# Fitting a nanobody to an archaeal OB domain

A surface that mixes aromatic rings with charged side chains poses a difficult chemical problem. Covering the rings releases water, which is generally favorable, but covering a charge is costly unless a suitable partner replaces the water it loses. The site examined here, on an OB domain-containing protein from a Hadesarchaea archaeon, was such a surface, with tryptophan and tyrosines set among basic and acidic residues.

Target sequence: MYSPAYKVKAEDLIFGKCESEESGISLVTPWGARVKKVRILGTVVNRYVKEDGSYAFISLDDGSGVVRVKAWREDVKMIEPFKEGDIVDVIGRVRLNERDGEVYIVPDLVIMVSDPNVELLRELEIIEERLKLLGSGMGPRKEGQTPRDAVIGVLMQGEPMSVEEISRATGIPVDRVNDIIEELLAEGRIAEKDVGKFGVV

Starting nanobody (VHH) sequence: EVQLLESGGGLVQPGGSLRLSCAASGRTFSLYDIAWFRQAPGKERELVSEIIYNGDKYYADSVKGRFTISRDNSKNTLYLQMNSLKPEDTAVYYCNASNPEDPGSPEYWGQGTLVTVSS

Structure prediction before any mutation:
């Protein structure tokens, strides 16, 4: 029995956190979902097929980002027929290139999409899943934020906060929050407004 | 920059087994797709098996179920376990390292090791 592939946006992969496991690699999306097998629908915006046919990739743009689908050897035939401008729905396994941090997909199935309603349906399916995650207490990690920016952001919301409160609000470990608070205090960006509670100056 | 050295070839009877090794020096195998190729006399060199850098493995149809590729990154060594050998497996076996994501990257080849399967 096969596990179903988790429907994602490119941004979920790009801004996700990869974790090594005994059976391979998994990714925790910014929405808190742990995924190994994914399904992503996008437009082919770049392609490459090595001259000897041993390797190929296509780049998918779904409006939220661009991720590559890579294939080797006999698997190249799964992606080789697709051209720039084609809309495809890809089922595959998440992989990490540890040398440069690229998250990419190794395909299990690639389907041509010719009906634009499929694109709209996919967007609605992903929104529905994100709403379910919000209802479970999971929420999006703010895209593109550094840990410093996240700490400053919660403190700018007005009330002084403890390290523990900042850690809960940002998802950053307490030890890392302590380091950030020390840096921000040294820079004069924040001050201790009450015992153990910090706020913007 | 990568030097590859194969070993473990020899003469074996049909149905027998051999284990080939490929030792690399210079750079680590973890940077490369690492493969075994073979070339029989008068034939073109053909892929036998490959491990790509992400750990995924590929086998030629003619060897599936009989050959097993593996690597030991701590020893920078590639292995090919060959079981149920047939006369058709007779060839010089070559170790290869490549990086297909970098089009300017050279391929590296070993000098080969001869495997003869003969009754």
């Amino acid at each position: 029995m096969y596990s179903p592939a988790y429907k994602v946006k490119a941004e979920d992969l790009i801004f996700g956190k990869c974790e090594s496991e005994e059976s391979g690699i998994s990714l925790v999306t910014p929405w808190g979902a742990r995924v190994k097998k994914v399904r992503i629908l996008g437009t082919v915006v770049n392609r490459y097929v090595k001259e000897d046919g041993s390797y190929a990739f296509i780049s998918l743009d779904d409006g939220s980002g661009v991720v590559r689908v890579k294939a080797w050897r006999e698997d190249v035939k799964m992606i080789e027929p697709f051209k720039e401008g084609d809309i495809v729905d890809v089922i595959g396994r998440v992989r990490l290139n540890e040398r440069d941090g690229e998250v990419y997909i190794v395909p299990d199935l690639v389907i041509m999409v010719s009906d634009p309603n499929v694109e709209l349906l996919r967007e609605l399916e992903i929104i529905e899943e994100r709403l379910k995650l919000l209802g479970s207490g999971m929420g999006p990690r703010k895209e593109g934020q550094t840990p410093r920016d996240a700490v400053i952001g919660v403190l700018m919301q007005g009330e002084p906060m403890s390290v523990e409160e900042i850690s809960r609000a940002t998802g950053i470990p307490v030890d890392r929050v302590n380091d950030i608070i020390e840096e921000l205090l040294a820079e004069g960006r924040i001050a201790e407004k009450d015992v153990g509670k910090f706020g913007v100056v | 920059e990568v030097q590859l050295l194969e070993s473990g070839g020899g003469l074996v009877q049909p149905g027998g087994s051999l284990r080939l090794s490929c030792a690399a020096s210079g750079r680590t195998f973890s940077l490369y797709d690492i493969a075994w190729f073979r070339q029989a006399p008068g034939k073109e060199r053909e892929l036998v098996s490959e491990i790509i850098y992400n750990g995924d493995k590929y086998y030629a149809d003619s060897v599936k179920g009989r050959f097993t590729i593996s690597r030991d990154n701590s020893k920078n060594t590639l292995y090919l376990q060959m079981n149920s050998l047939k006369p058709e497996d007779t060839a010089v076996y070559y170790c290869n390292a490549s990086n297909p994501e970098d089009p300017g990257s050279p391929e590296y080849w070993g000098q080969g090791t001869l495997v003869t399967v003969s009754s």

All structures and binding effects were computed rather than measured, and they may be mistaken. Residues are numbered sequentially along each chain, without an antibody numbering scheme.

In the starting model, the binder's CDR2 loop lay against target W72, R73, R95 and Y104. CDR1 reached target W72 and R99, while CDR3 met target K50, Y55 and K70. Each step made one mutation in the baseline, meaning the best design up to that point.

## Step 1: Y58W

Predicted binding of the target deteriorated sharply after Y58W. In CDR2, the binder's tyrosine had rested against target W72, R73 and E74 and formed a hydrogen bond with target D75. The variant could not be placed reliably on the target. Tryptophan is bulkier and lacks the phenolic hydroxyl, and either difference may have mattered. Y58 was retained.

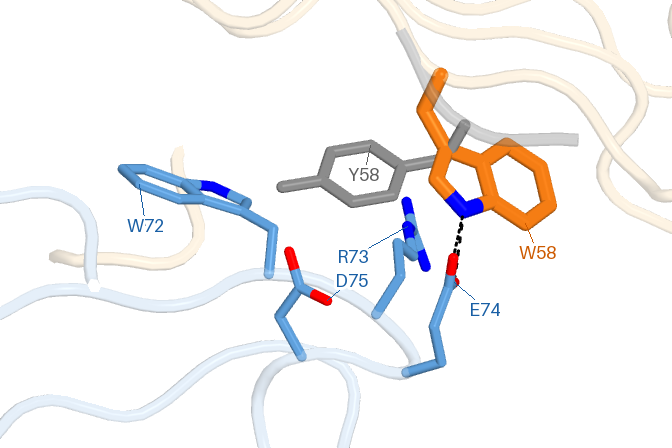
Y58W beside target W72, R73, E74 and D75, with the old side chain in gray, the new one in orange and target residues in blue. Here and below, any dashes link polar atoms that lie close in one sampled model; only those that persist from model to model count as bonds in the text.

## Step 2: G104K

The G104K variant was predicted to gain affinity. Neither glycine nor lysine at this CDR3 position made a persistent contact with the target, so the contacts did not explain the gain. Replacing glycine can restrict a loop's flexibility, although that was only a possibility here. G104K entered the baseline.

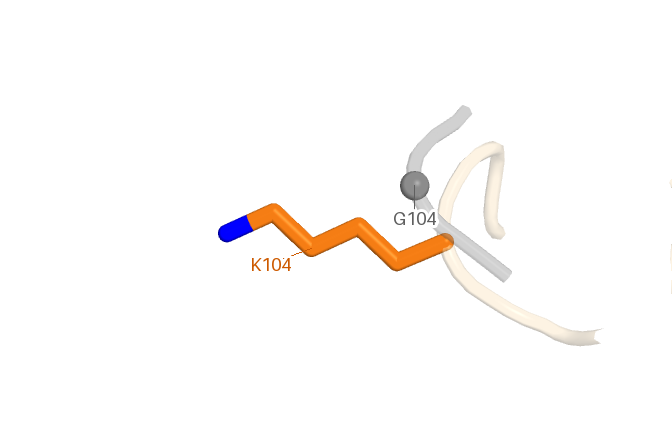
G104K, with no target residue near enough to be drawn.

## Step 3: E50S

Against the target, the E50S variant was predicted to perform far worse than the baseline. The CDR2 glutamate had formed a salt bridge with R73 in a target loop, whereas serine only grazed that arginine. A short, neutral side chain probably lacked both the reach and the charge to pair with it. E50 was kept.

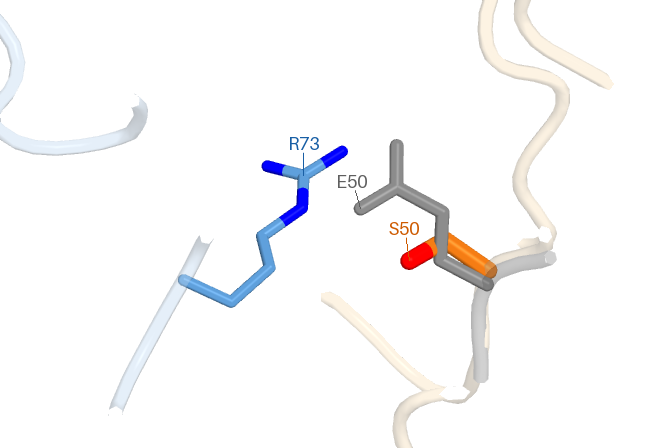
E50S beside target R73.

## Step 4: Y53H

Relative to the baseline, Y53H made the modelled interaction neither appreciably stronger nor weaker. Histidine at this CDR2 position preserved the tyrosine's packing against target W72 and its hydrogen bond to target Y104, but gave up packing against target N97 and Y104. A smaller ring with a polar group apparently supplied much of what was needed. With no clear gain, Y53 stayed.

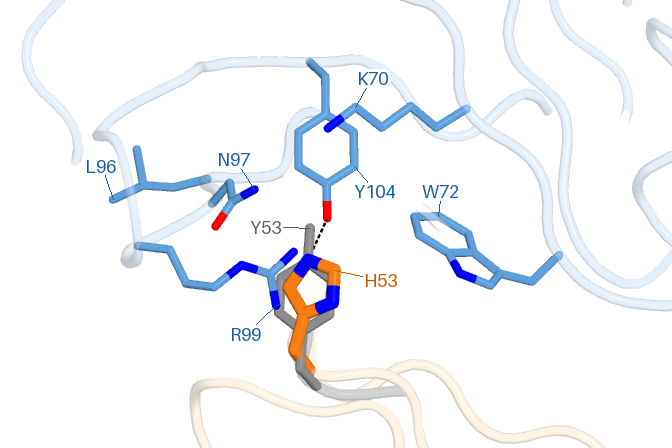
Y53H among target residues including W72, N97 and Y104.

## Step 5: D33E

Computed binding deteriorated greatly after D33E. Both aspartate and glutamate at this CDR1 position formed a hydrogen bond with target W72. Elsewhere, however, binder L31 lost its packing against target R99, and binder Y58 lost its packing against target D75. The extra methylene may have preserved the local bond at the cost of shifting the surrounding interface. The mutation was discarded.

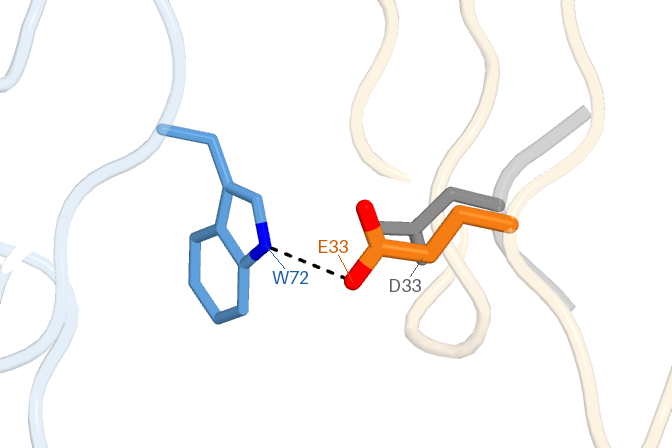
D33E beside target W72.

## Step 6: L31R

The L31R variant was predicted to lose much of its affinity. In CDR1, leucine had lain against target R99, with a backbone hydrogen bond also joining the two residues. No dependable bound arrangement emerged for the variant. A plausible cause was repulsion, since a positive charge had replaced a nonpolar group next to a target arginine. L31 remained.

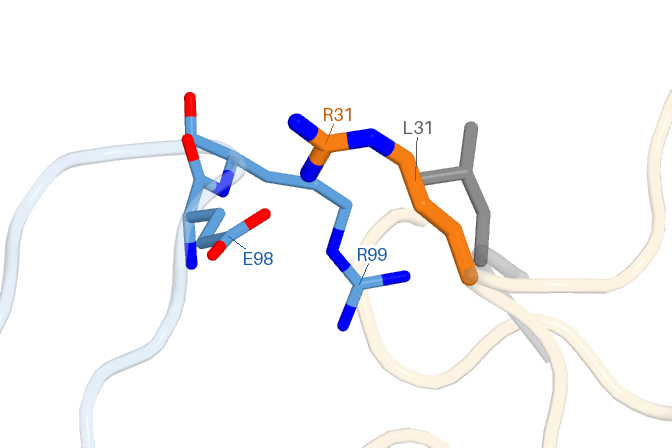
L31R, superimposed on the earlier design's pose, near target E98 and R99.

## Step 7: E50Y

In the predictions, the E50Y variant performed far worse against the target than the baseline. It lacked the carboxylate that had paired with target R73, and its position on the target was uncertain. Together with the serine result, this suggested that a neutral side chain, small or large, was a poor substitute for the salt bridge. The baseline was unchanged.

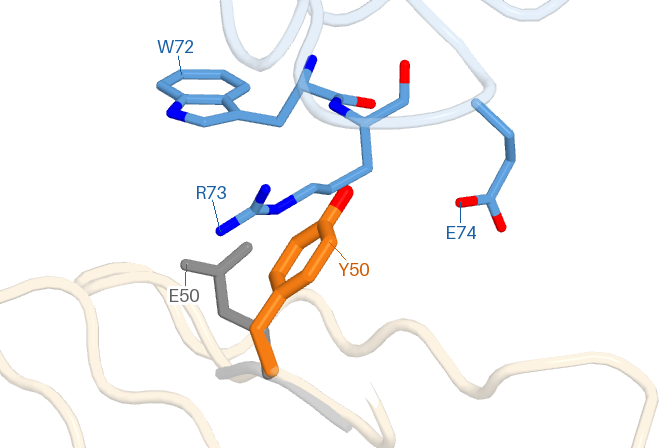
E50Y, overlaid on the earlier design's pose, with target W72, R73 and E74.

## Step 8: Y58W

Relative to the baseline, which now carried G104K, Y58W made the predicted interaction much weaker. The tyrosine had fitted along target residues W72 through D75, hydrogen bonding to the last of them, and tryptophan again yielded no trustworthy complex. The same result in both backgrounds pointed to a local preference for tyrosine's shape or hydroxyl. Y58 was kept.

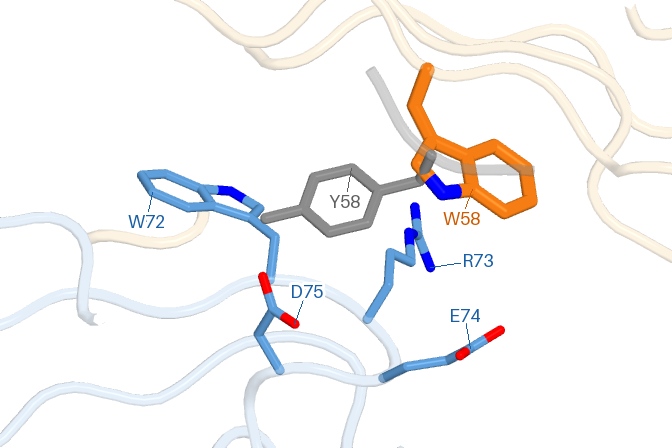
Y58W alongside target W72, R73, E74 and D75.

## Step 9: N99F

Predicted binding improved after N99F. The binder's CDR3 asparagine had only brushed target R99, whereas phenylalanine packed against it. An aromatic face suits arginine because it can lie along the aliphatic stem or attract the positive guanidinium group.

Other contacts shifted too. Binder Y53 gained a hydrogen bond to target K70, binder E101 exchanged a salt bridge with target R99 for one with target R68, and binder Y58 stopped packing against target D75. The benefit may therefore have reflected both the ring and the rearrangement. N99F joined G104K in the baseline.

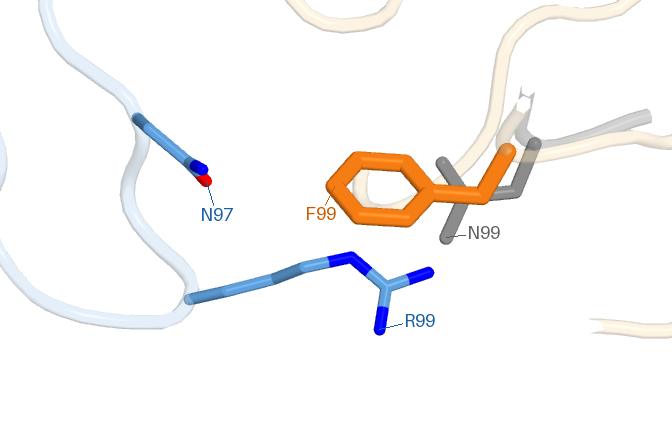
Binder mutation N99F near target N97 and R99.

## Step 10: E101S

The E101S variant suffered a large loss of predicted affinity. The CDR3 glutamate had rested on target Y55 and formed salt bridges with target R68 and K70, although it also lay near the like charge of target E102. With serine, the binding geometry could not be established. The attractions of glutamate apparently outweighed that repulsion, and E101 was retained.

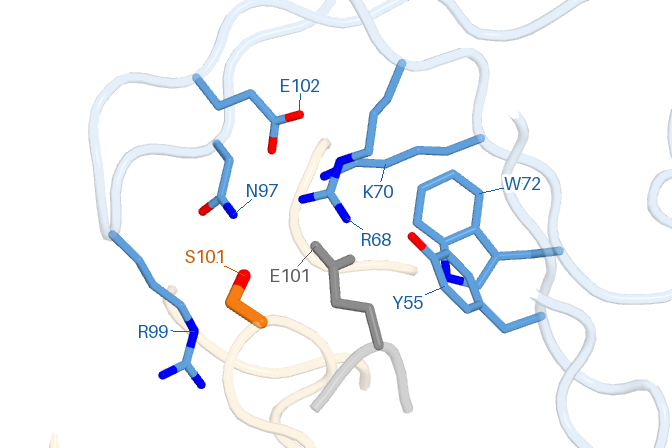
E101S, superimposed on the earlier design's pose, among target residues including Y55, R68, K70 and E102.

## Step 11: E50D

Against the target, the E50D variant was computed to perform far worse than the baseline. Aspartate kept the salt bridge with target R73 and also packed against it, but binder E101 lost its salt bridge with target R68. The shorter acid may have drawn the binder into a less favorable position, though the contacts did not fully explain so large a penalty. Charge alone seemed insufficient, and E50 stayed.

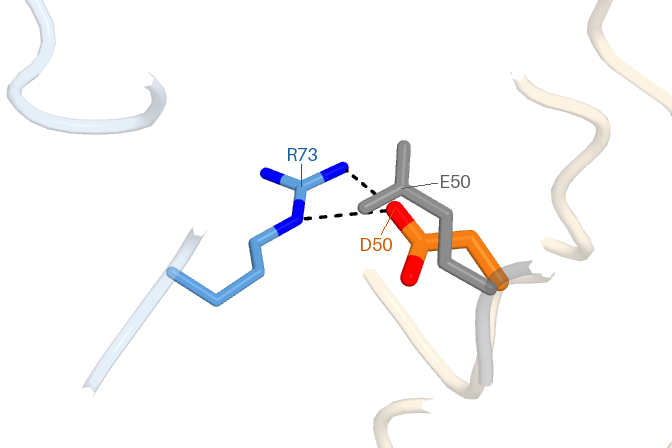
E50D beside target R73.

## Step 12: D33E

Modelled binding deteriorated severely when D33E was introduced alongside G104K and N99F. Aspartate had still been hydrogen bonded to target W72, and this time the glutamate variant had no reliable placement. Because the charge was unchanged, the longer side chain was again the likely difficulty. D33 remained.

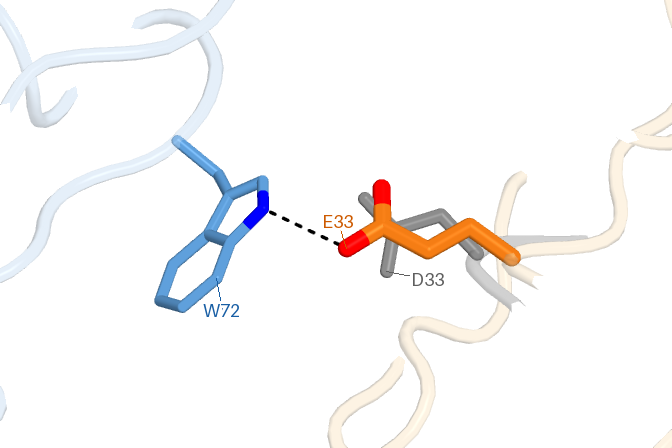
D33E shown with target W72.

## Step 13: P100L

The P100L variant gained predicted affinity. Proline in CDR3 had sat against target K50 and Y55. Leucine instead packed against target S54 and W72 and made a backbone hydrogen bond to target K50. Replacing proline frees a backbone NH and relaxes a conformational constraint, which may have allowed this bond while bringing a nonpolar side chain to the tryptophan.

Binder Y58 also regained its packing against target D75. The hydrogen bonds from binder D33 to target W72 and from binder Y53 to target K70 disappeared, as did the salt bridge from binder E101 to target R68. The new fit apparently more than repaid these losses, and P100L was carried forward.

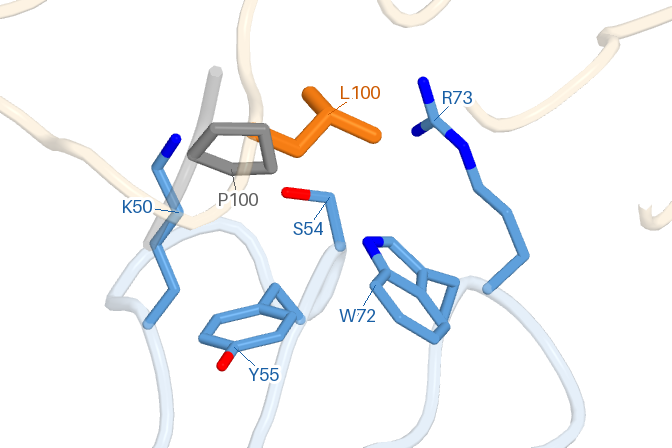
P100L among target K50, S54, Y55, W72 and R73.

## Step 14: P103H

Against the target, the P103H variant was predicted to perform about on par with the baseline. Proline in CDR3 had scarcely reached target Y48, whereas histidine packed against it and formed a hydrogen bond. The cost of removing water from polar groups, or of losing proline's rigidity, may have offset the added contact. P103H was not adopted.

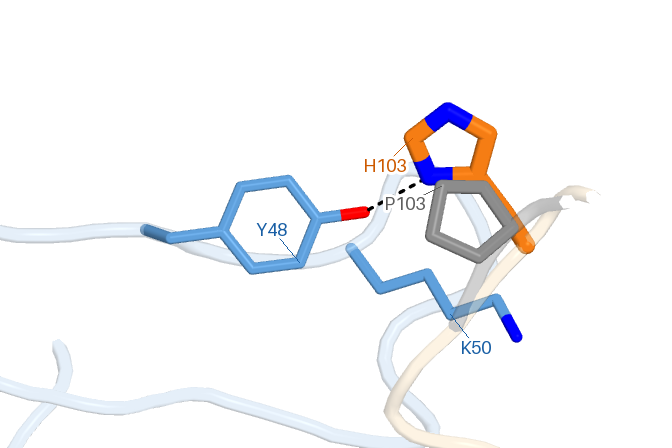
P103H near target Y48 and K50.

## Step 15: D56W

Relative to the baseline, D56W made the computed interaction far weaker. The CDR2 aspartate had formed salt bridges with R93 and R95 on a target strand, and no convincing bound arrangement was found with tryptophan. A large neutral ring probably left those arginines without their counter-charge and may also have crowded them. D56 was kept.

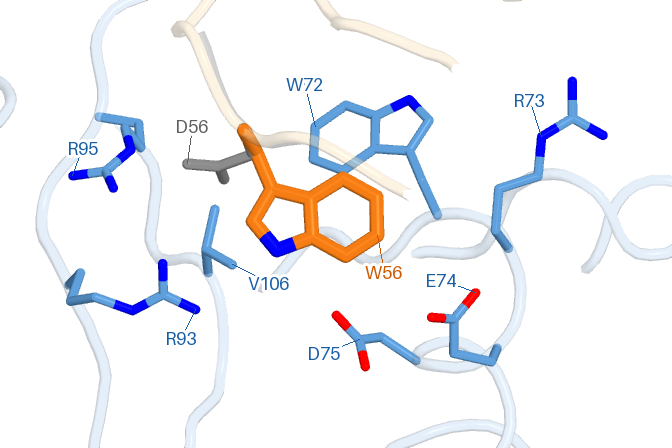
D56W, overlaid on the earlier design's pose, with target residues including W72, D75, R93 and R95.

## Step 16: L100I

Predicted binding remained comparable after L100I. Isoleucine reproduced leucine's backbone hydrogen bond to target K50 and its packing against target S54 and W72. The position of the side-chain branch thus seemed to matter little. L100 stayed in the baseline.

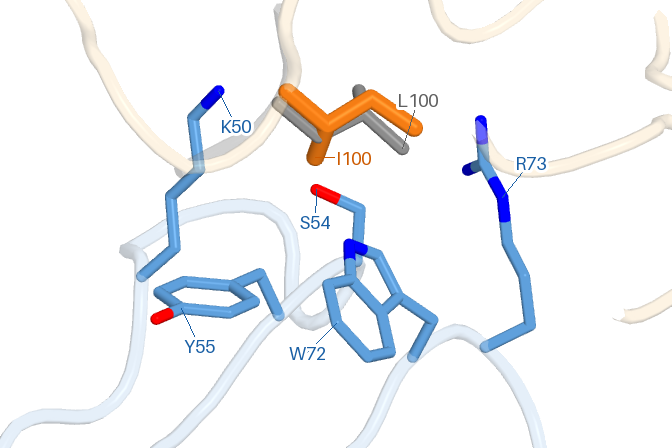
L100I among target K50, S54, Y55, W72 and R73.

## The design with N99F, P100L and G104K

The best design combined N99F, P100L and G104K, all in CDR3. It was predicted to bind far better than the starting nanobody, and its interface was modelled with confidence.

Final sequence: EVQLLESGGGLVQPGGSLRLSCAASGRTFSLYDIAWFRQAPGKERELVSEIIYNGDKYYADSVKGRFTISRDNSKNTLYLQMNSLKPEDTAVYYCNASFLEDPKSPEYWGQGTLVTVSS

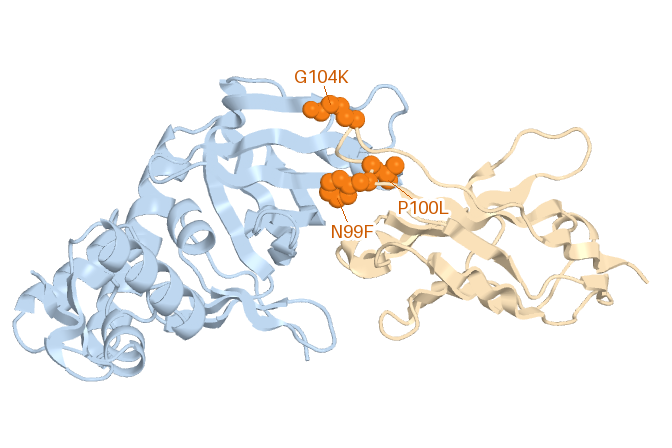
The final complex, with the target in pale blue, the binder in pale orange and the side chains changed by N99F, P100L and G104K as orange spheres.

## What the predictions favored

The predictions favored acidic side chains facing the target's basic residues: binder E50 at target R73, binder D56 at target R93 and R95, and binder E101 at target K70. Length mattered as well as charge, with glutamate preferred at binder position 50 and aspartate at 33.

Target W72 was covered by the aliphatic and aromatic side chains of binder I52, Y53, Y58 and L100. Position 53 accepted tyrosine or histidine, and position 100 accepted leucine or isoleucine, while position 58 favored tyrosine, with its hydrogen bond to target D75. Target R99 was well served by nonpolar packing from binder L31 and F99. Lysine was preferred to glycine at binder position 104, for reasons the contacts left open.

On this computed evidence, the binder changes to avoid were neutral replacements at 50, 56 or 101, a shorter acid at 50, a longer acid at 33, arginine at 31 and tryptophan at 58.